Our target is the conjugal transfer protein TraJ from Enterobacteriaceae, or possibly one domain of it: MVIIDPIYITHLRKIFPEISEAKLEVLTLFVYGMARKNIATLKGVSVQAVSKSLRELCDIYGVSNHDGLKTIYAIRLDLHNHLDLCS

And here is our starting design, a minibinder of 93 residues: MSIIERARAFAAAPTEGATPEEIDAILDAANDLMDELLERIFRLKREIGAGAGLRRARRELRELESIYDEALERYNRLFHLRGRLEARRRFLQ

Computed backbone of the complex, before any changes:
Amino acid sequence: MVIIDPIYITHLRKIFPEISEAKLEVLTLFVYGMARKNIATLKGVSVQAVSKSLRELCDIYGVSNHDGLKTIYAIRLDLHNHLDLCS
Amino acid sequence: MSIIERARAFAAAPTEGATPEEIDAILDAANDLMDELLERIFRLKREIGAGAGLRRARRELRELESIYDEALERYNRLFHLRGRLEARRRFLQ
């Protein structure tokens, strides 16, 4: 099942090249405000599997909690948009 | 009861004959425990990364990570068991 538009996910993978597509989907859904339980239902996994994925993302990006991921996401998108527009 | 004792009890608890509804209750009760374990693990990682490299903190982190992994494995087994039992119930109806 396609959760995020393939064209959009392809662009997101350029912004977040260090993580798998599966992790990127979890990250994106979480950043846009979907509760862990709803992400879990949508992906057909346990809520604790989602929690582990979010914490692994925290390790990868060096943030101390899940909310820090929202900041990283926003900065990466903003930087990518500025660099793309200027190139 | 300490968080470590609670986590070990969850990881070892028998589930023979449980209904999907009983499993749901077990998983719901375990969610706060699992979230608390994960928060303690990350708090310790931050303290160690900030230079608080006490031998006791590193030992506690390894213990918490081991228990968390066992509890998560159990959680996911129950999650999948619940799905199988529900599917079986619907097939038999």
């Amino acid at each position: 099942m396609v959760i995020i538009d393939p064209i959009y996910i392809t662009h997101l993978r350029k912004i977040f090249p260090e993580i798998s597509e599966a992790k990127l989907e979890v990250l994106t859904l979480f950043v846009y405000g979907m509760a862990r339980k709803n992400i879990a239902t949508l992906k057909g996994v346990s809520v604790q599997a989602v929690s582990k994925s979010l914490r692994e993302l925290c390790d990868i990006y060096g943030v101390s909690n899940h909310d820090g991921l929202k900041t990283i996401y926003a900065i990466r998108l903003d930087l990518h948009n500025h660099l793309d527009l200027c190139s | 009861m300490s968080i470590i004792e609670r986590a070990r009890a969850f990881a070892a608890a028998p589930t023979e004959g449980a209904t999907p509804e009983e499993i749901d209750a077990i998983l719901d009760a375990a969610n706060d425990l699992m979230d608390e374990l994960l928060e303690r693990i990350f708090r310790l990682k931050r303290e160690i990364g900030a230079g608080a490299g006490l031998r006791r903190a590193r030992r506690e982190l390894r213990e918490l990570e081991s228990i968390y992994d066992e509890a998560l494995e159990r959680y996911n087994r129950l999650f999948h068991l619940r799905g199988r039992l529900e599917a079986r119930r619907r097939f038999l109806q």

Let's get to know the site. The target offers a loop carrying V45 and S46, followed by a helix that presents Q48, A49, S51, K52, R55, C58 and D59. Beyond that come S64, N65 and H66, while R36 contributes from earlier in the chain. The binder meets this largely polar surface with its second and third helices.

Bear in mind that every structure and outcome here is a model's prediction, plausible but untested by experiment. We compare each mutant with the best design so far, which I'll call the incumbent.

## Mutant 1: K45F

We begin on helix 2 with K45F, replacing a binder lysine that forms a salt bridge with the target's D59.

Predicted affinity falls sharply, and the model can no longer place the binder with confidence. That leaves no new contacts to inspect, but a fair inference is that an uncharged ring cannot replace lysine as the partner of a carboxylate.

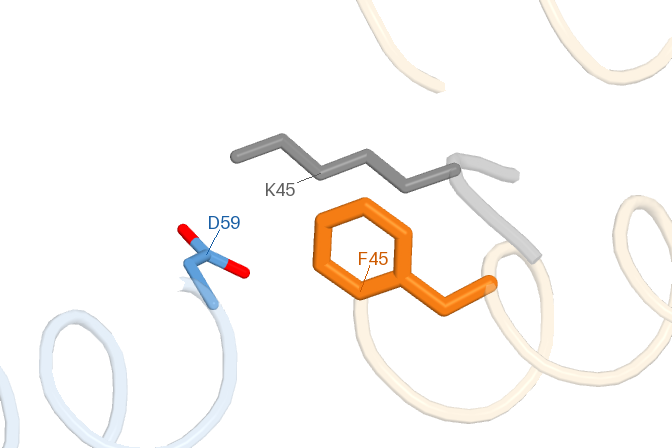
Here is K45F beside target D59, with the old side chain in gray, the new one in orange and the target residue in blue. Throughout, dashed lines are the polar contacts of just the one model drawn; the description keeps to bonds found in a majority of the models.

## Mutant 2: M34Q

Next is M34Q, also on helix 2, where the methionine rests against the target's Q48.

This mutant underperforms in silico. Glutamine still touches Q48, while target R55 trades its contact with binder F42 for contacts with binder Y68 and D69. Those shifts don't clearly explain the loss; perhaps position 34 prefers a nonpolar side chain.

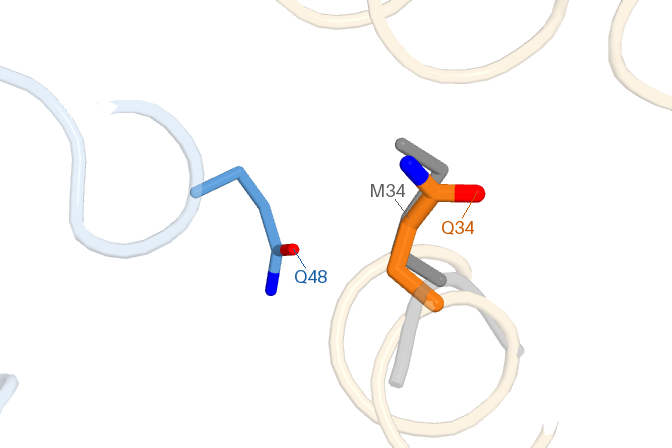
M34Q is shown with target Q48.

## Mutant 3: Y68N

Now we cross to helix 3 for Y68N. This tyrosine only grazes the target's Q48 and K52.

The mutant comes out far behind in the prediction, with no reliable binding arrangement. Such light contacts hardly account for that, so the large ring may also help hold the binder's own surface in shape.

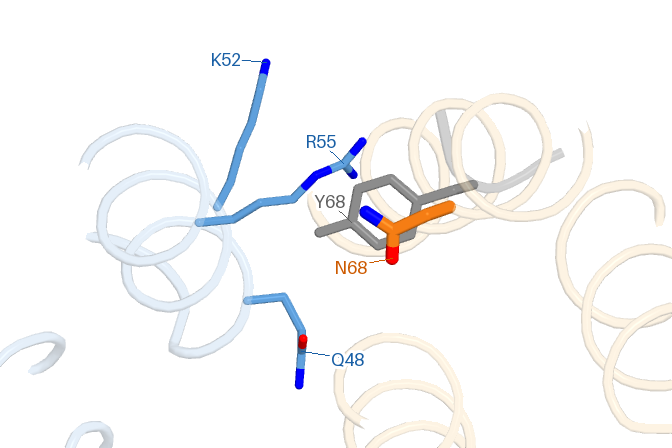
Y68N appears alongside target Q48, K52 and R55.

## Mutant 4: L72F

Still working from the starting design, we move one turn along helix 3 to L72F. The leucine lies against target Q48 and K52.

Predicted affinity rises, and we have a new incumbent. Phenylalanine keeps both contacts and also reaches target A49, probably because its broad ring covers more of that helix. The surroundings adjust too: target R55 leaves binder F42, meets binder Y68 and forms a salt bridge with binder D69. Meanwhile, binder N76 loses its hydrogen bond to target S46.

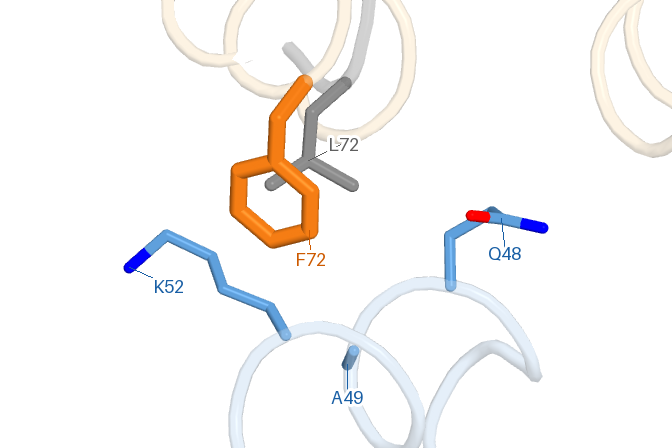
Target Q48, A49 and K52 are drawn around L72F.

## Mutant 5: Y75F

With L72F carried forward, consider Y75F. It removes the hydroxyl from a helix 3 tyrosine that sits against target S46 and Q48.

Here predicted affinity decreases. The ring keeps both neighbors, so the contacts offer no explanation, though a hydroxyl may simply suit these polar surroundings.

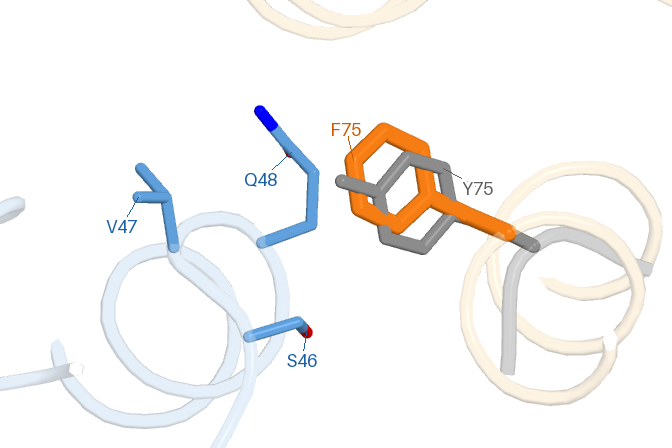
This view shows Y75F with target S46, V47 and Q48.

## Mutant 6: F42R

Back on helix 2, we have F42R. In the incumbent, this phenylalanine nestles against target C58, S64, N65 and H66.

The prediction puts the mutant behind. Arginine merely brushes S64, binder R46 loses its hold on that same serine, and binder Y68 parts from target R55. A plausible reading is that another positive charge, close to the binder's K45 and R46, unsettles this end of the interface.

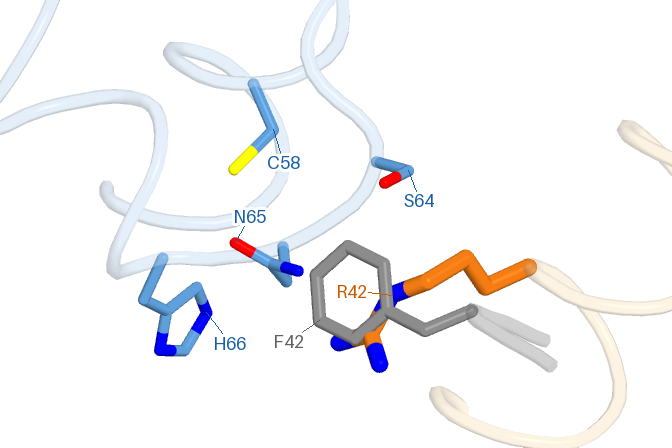
F42R is seen with target C58, S64, N65 and H66.

## Mutant 7: Y68W

We return to helix 3 with Y68W. The tyrosine now leans on the target's R55.

Tryptophan outperforms it in silico, so Y68W joins L72F in the incumbent. The new ring lies against target K52 instead. Set this beside the asparagine result, and the likely lesson is that the position rewards a large aromatic surface, which can cover the hydrocarbon stretch of a lysine.

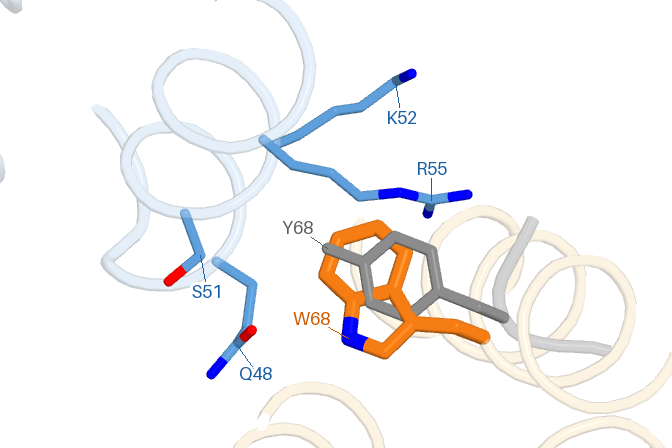
Y68W is displayed with target Q48, S51, K52 and R55.

## Mutant 8: N76E

Further along helix 3 comes N76E. Remember that, since L72F, this asparagine has had no stable contact with the target.

Predicted affinity increases, and we carry N76E forward as well. Glutamate restores a hydrogen bond to target S46. Presumably its extra length spans the gap, and a carboxylate is a good acceptor for a serine.

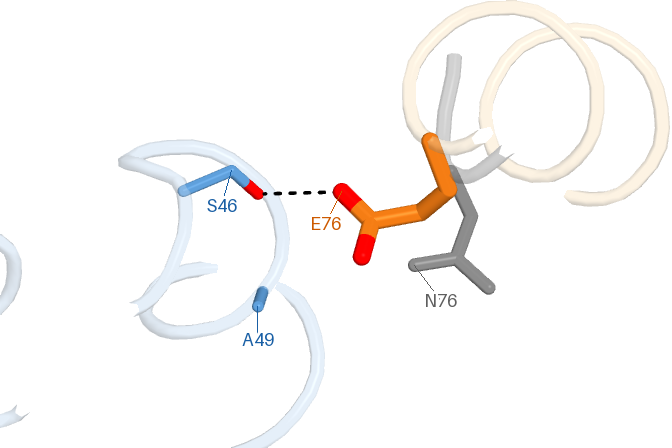
Here we see N76E with target S46 and A49.

## Mutant 9: F79Y

What about F79Y? This helix 3 phenylalanine rests on the target loop at V45 and S46.

Predicted affinity is essentially unchanged, so the incumbent stays. Tyrosine preserves both contacts and adds a hydrogen bond to the backbone of V45. That bond may only repay the cost of taking the hydroxyl out of water.

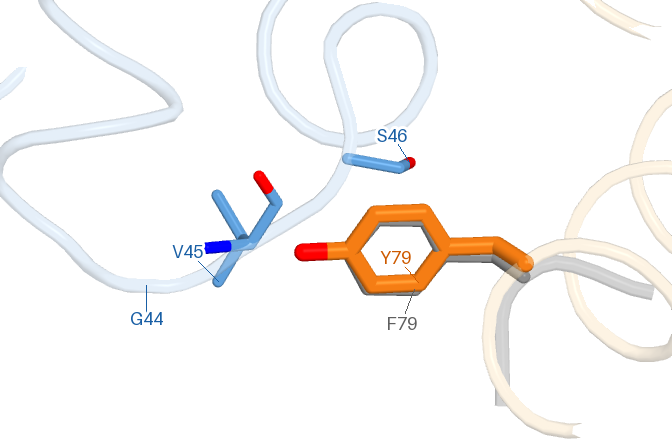
Target G44, V45 and S46 accompany F79Y.

## Mutant 10: F42S

Now F42S puts a small polar residue on helix 2, in place of the ring that touches target C58, S64, N65 and H66.

The two designs come out about level in the prediction, and we keep F42. Serine makes a hydrogen bond to the backbone of target S64, while binder R46 loses its contacts there. Binder K45 also no longer sits close to the like charge of target R55. The gains and losses may cancel, and the ring itself appears dispensable.

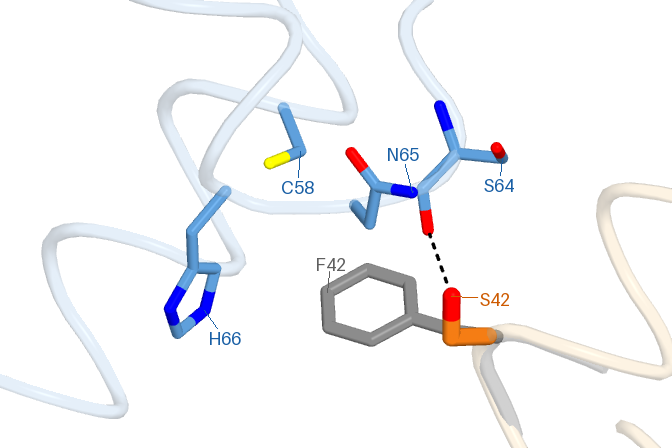
F42S is pictured with target C58, S64, N65 and H66.

## Mutant 11: R46L

One turn along helix 2 is R46L. The arginine touches target S64 and donates a hydrogen bond to its backbone.

Predicted affinity holds about steady, and the mutation isn't retained. Leucine still touches S64 but lacks the hydrogen bond, which suggests that this bond contributes little overall.

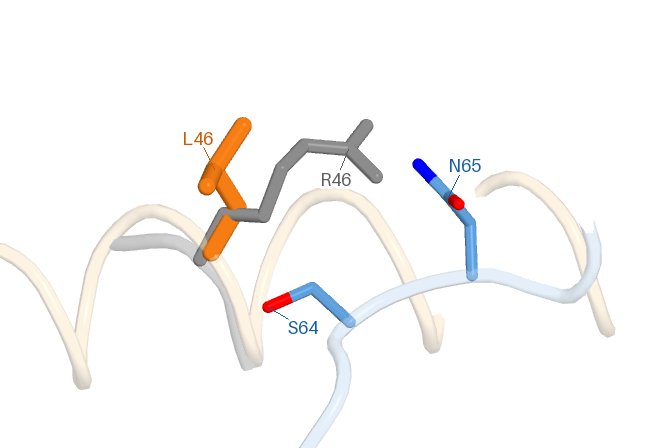
R46L appears with target S64 and N65.

## Mutant 12: E76L

On helix 3, E76L replaces the glutamate that hydrogen-bonds to target S46.

This mutant underperforms by a wide margin in silico. Leucine finds no lasting contact with the target. The earlier asparagine had also lost that bond, so the size of the drop may reflect an added cost of putting a greasy side chain in a polar spot.

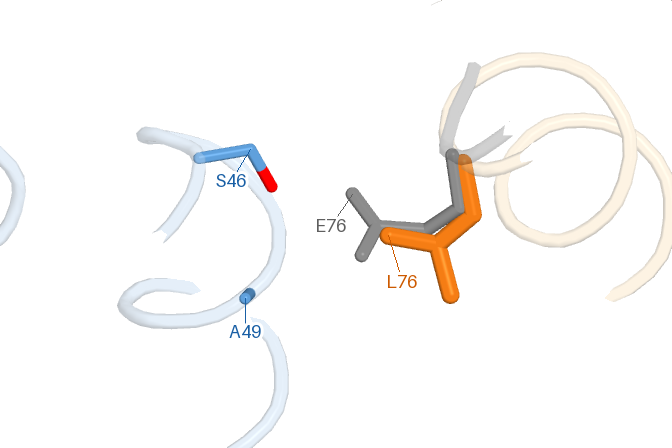
Target S46 and A49 are shown beside E76L.

## Mutant 13: M34L

Let's revisit the helix 2 methionine that lies against target Q48, this time with M34L.

The prediction is roughly a tie, and methionine stays. Leucine makes the same contact. Since glutamine also made it and yet came out behind, nonpolar character is probably what counts here.

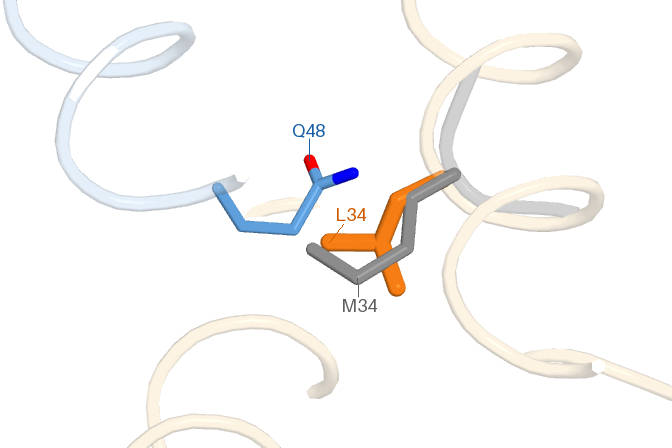
This close-up shows M34L and target Q48.

## Mutant 14: R46N

With R46N, we shorten the helix 2 arginine that contacts target S64 and bonds to its backbone.

Predicted affinity hardly moves, leaving the incumbent in place. Asparagine makes only glancing contact with S64. Together with the leucine result, that suggests the interface depends little on binder position 46.

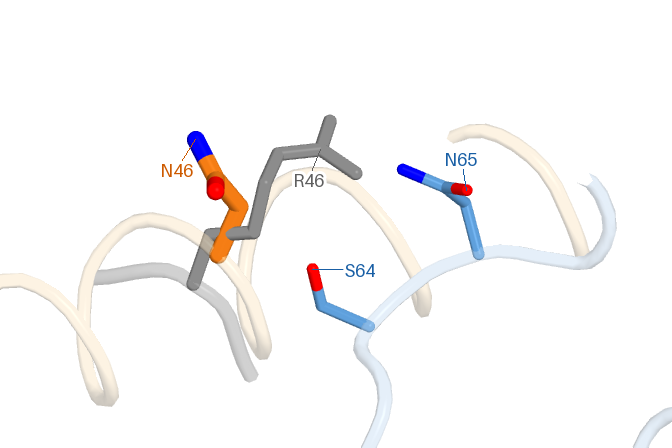
R46N is drawn with target S64 and N65.

## Mutant 15: D35N

Now take D35N on helix 2. The aspartate forms a salt bridge with target R36 and a hydrogen bond with target Q48.

In silico, the mutant performs about as well as the incumbent, which we keep. Asparagine hydrogen-bonds to both residues, so a neutral polar group seems able to do the job of the charged one.

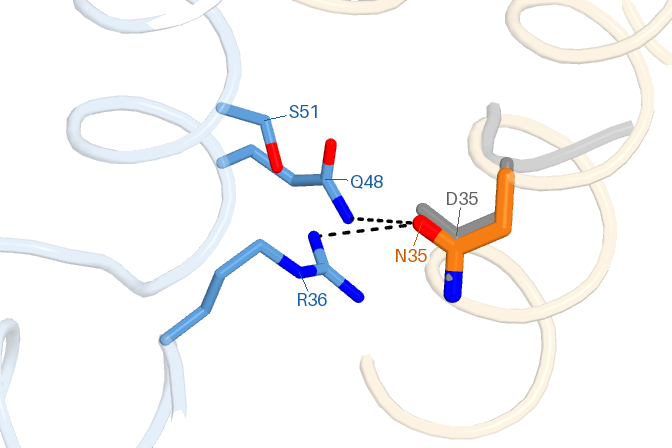
Here is D35N with target R36, Q48 and S51.

## Mutant 16: F72D

F72D takes us back to helix 3, where the phenylalanine covers target Q48, A49 and K52.

Predicted affinity falls steeply, and the model settles on no trustworthy placement for the binder. You might expect aspartate to pair with K52, but any such benefit is probably outweighed by the loss of the nonpolar surface that both leucine and phenylalanine supply.

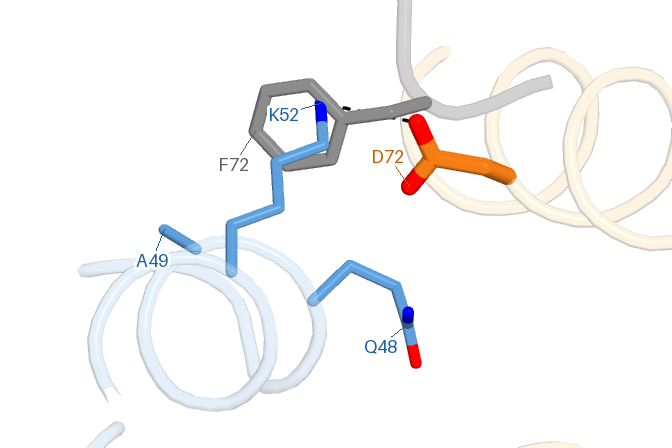
F72D is shown with target Q48, A49 and K52.

## The design and its target

Our best design combines Y68W/L72F/N76E. It comes out far ahead of the start in the prediction, with a confidently modelled interface.

Here is its sequence: MSIIERARAFAAAPTEGATPEEIDAILDAANDLMDELLERIFRLKREIGAGAGLRRARRELRELESIWDEAFERYERLFHLRGRLEARRRFLQ

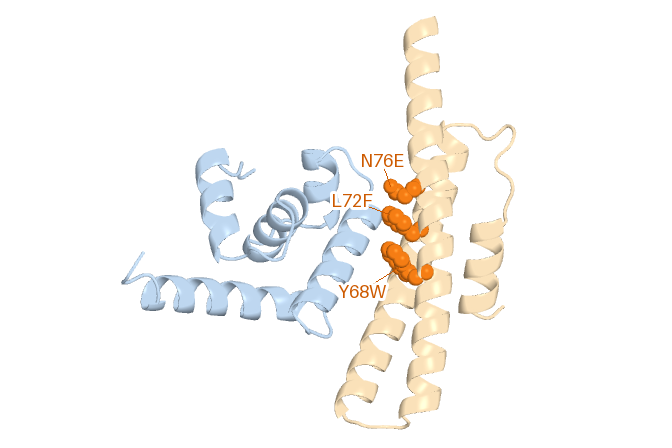
In the whole final complex, the target is pale blue and the binder pale orange, with the Y68W/L72F/N76E side chains as orange spheres.

So what does TraJ want from a binder? On helix 3, the predictions favor large aromatics: tryptophan at 68 against target K52, and phenylalanine at 72 across target Q48, A49 and K52. Toward the target's S46, they favor tyrosine at binder position 75 and a hydrogen-bonding glutamate at 76, with either phenylalanine or tyrosine at 79.

On helix 2, they favor keeping lysine at 45 opposite target D59, and a nonpolar residue at 34 against target Q48. Binder position 35 can engage target R36 and Q48 with either aspartate or asparagine. There is also room to vary the binder at 42, which accepts serine, and at 46, which accepts leucine or asparagine.

As for what to avoid, the predictions argue most strongly against small polar or charged replacements at binder positions 68 and 72, and against hydrophobic replacements at 45 and 76. They also disfavor glutamine at 34, arginine at 42 and removing the hydroxyl at 75.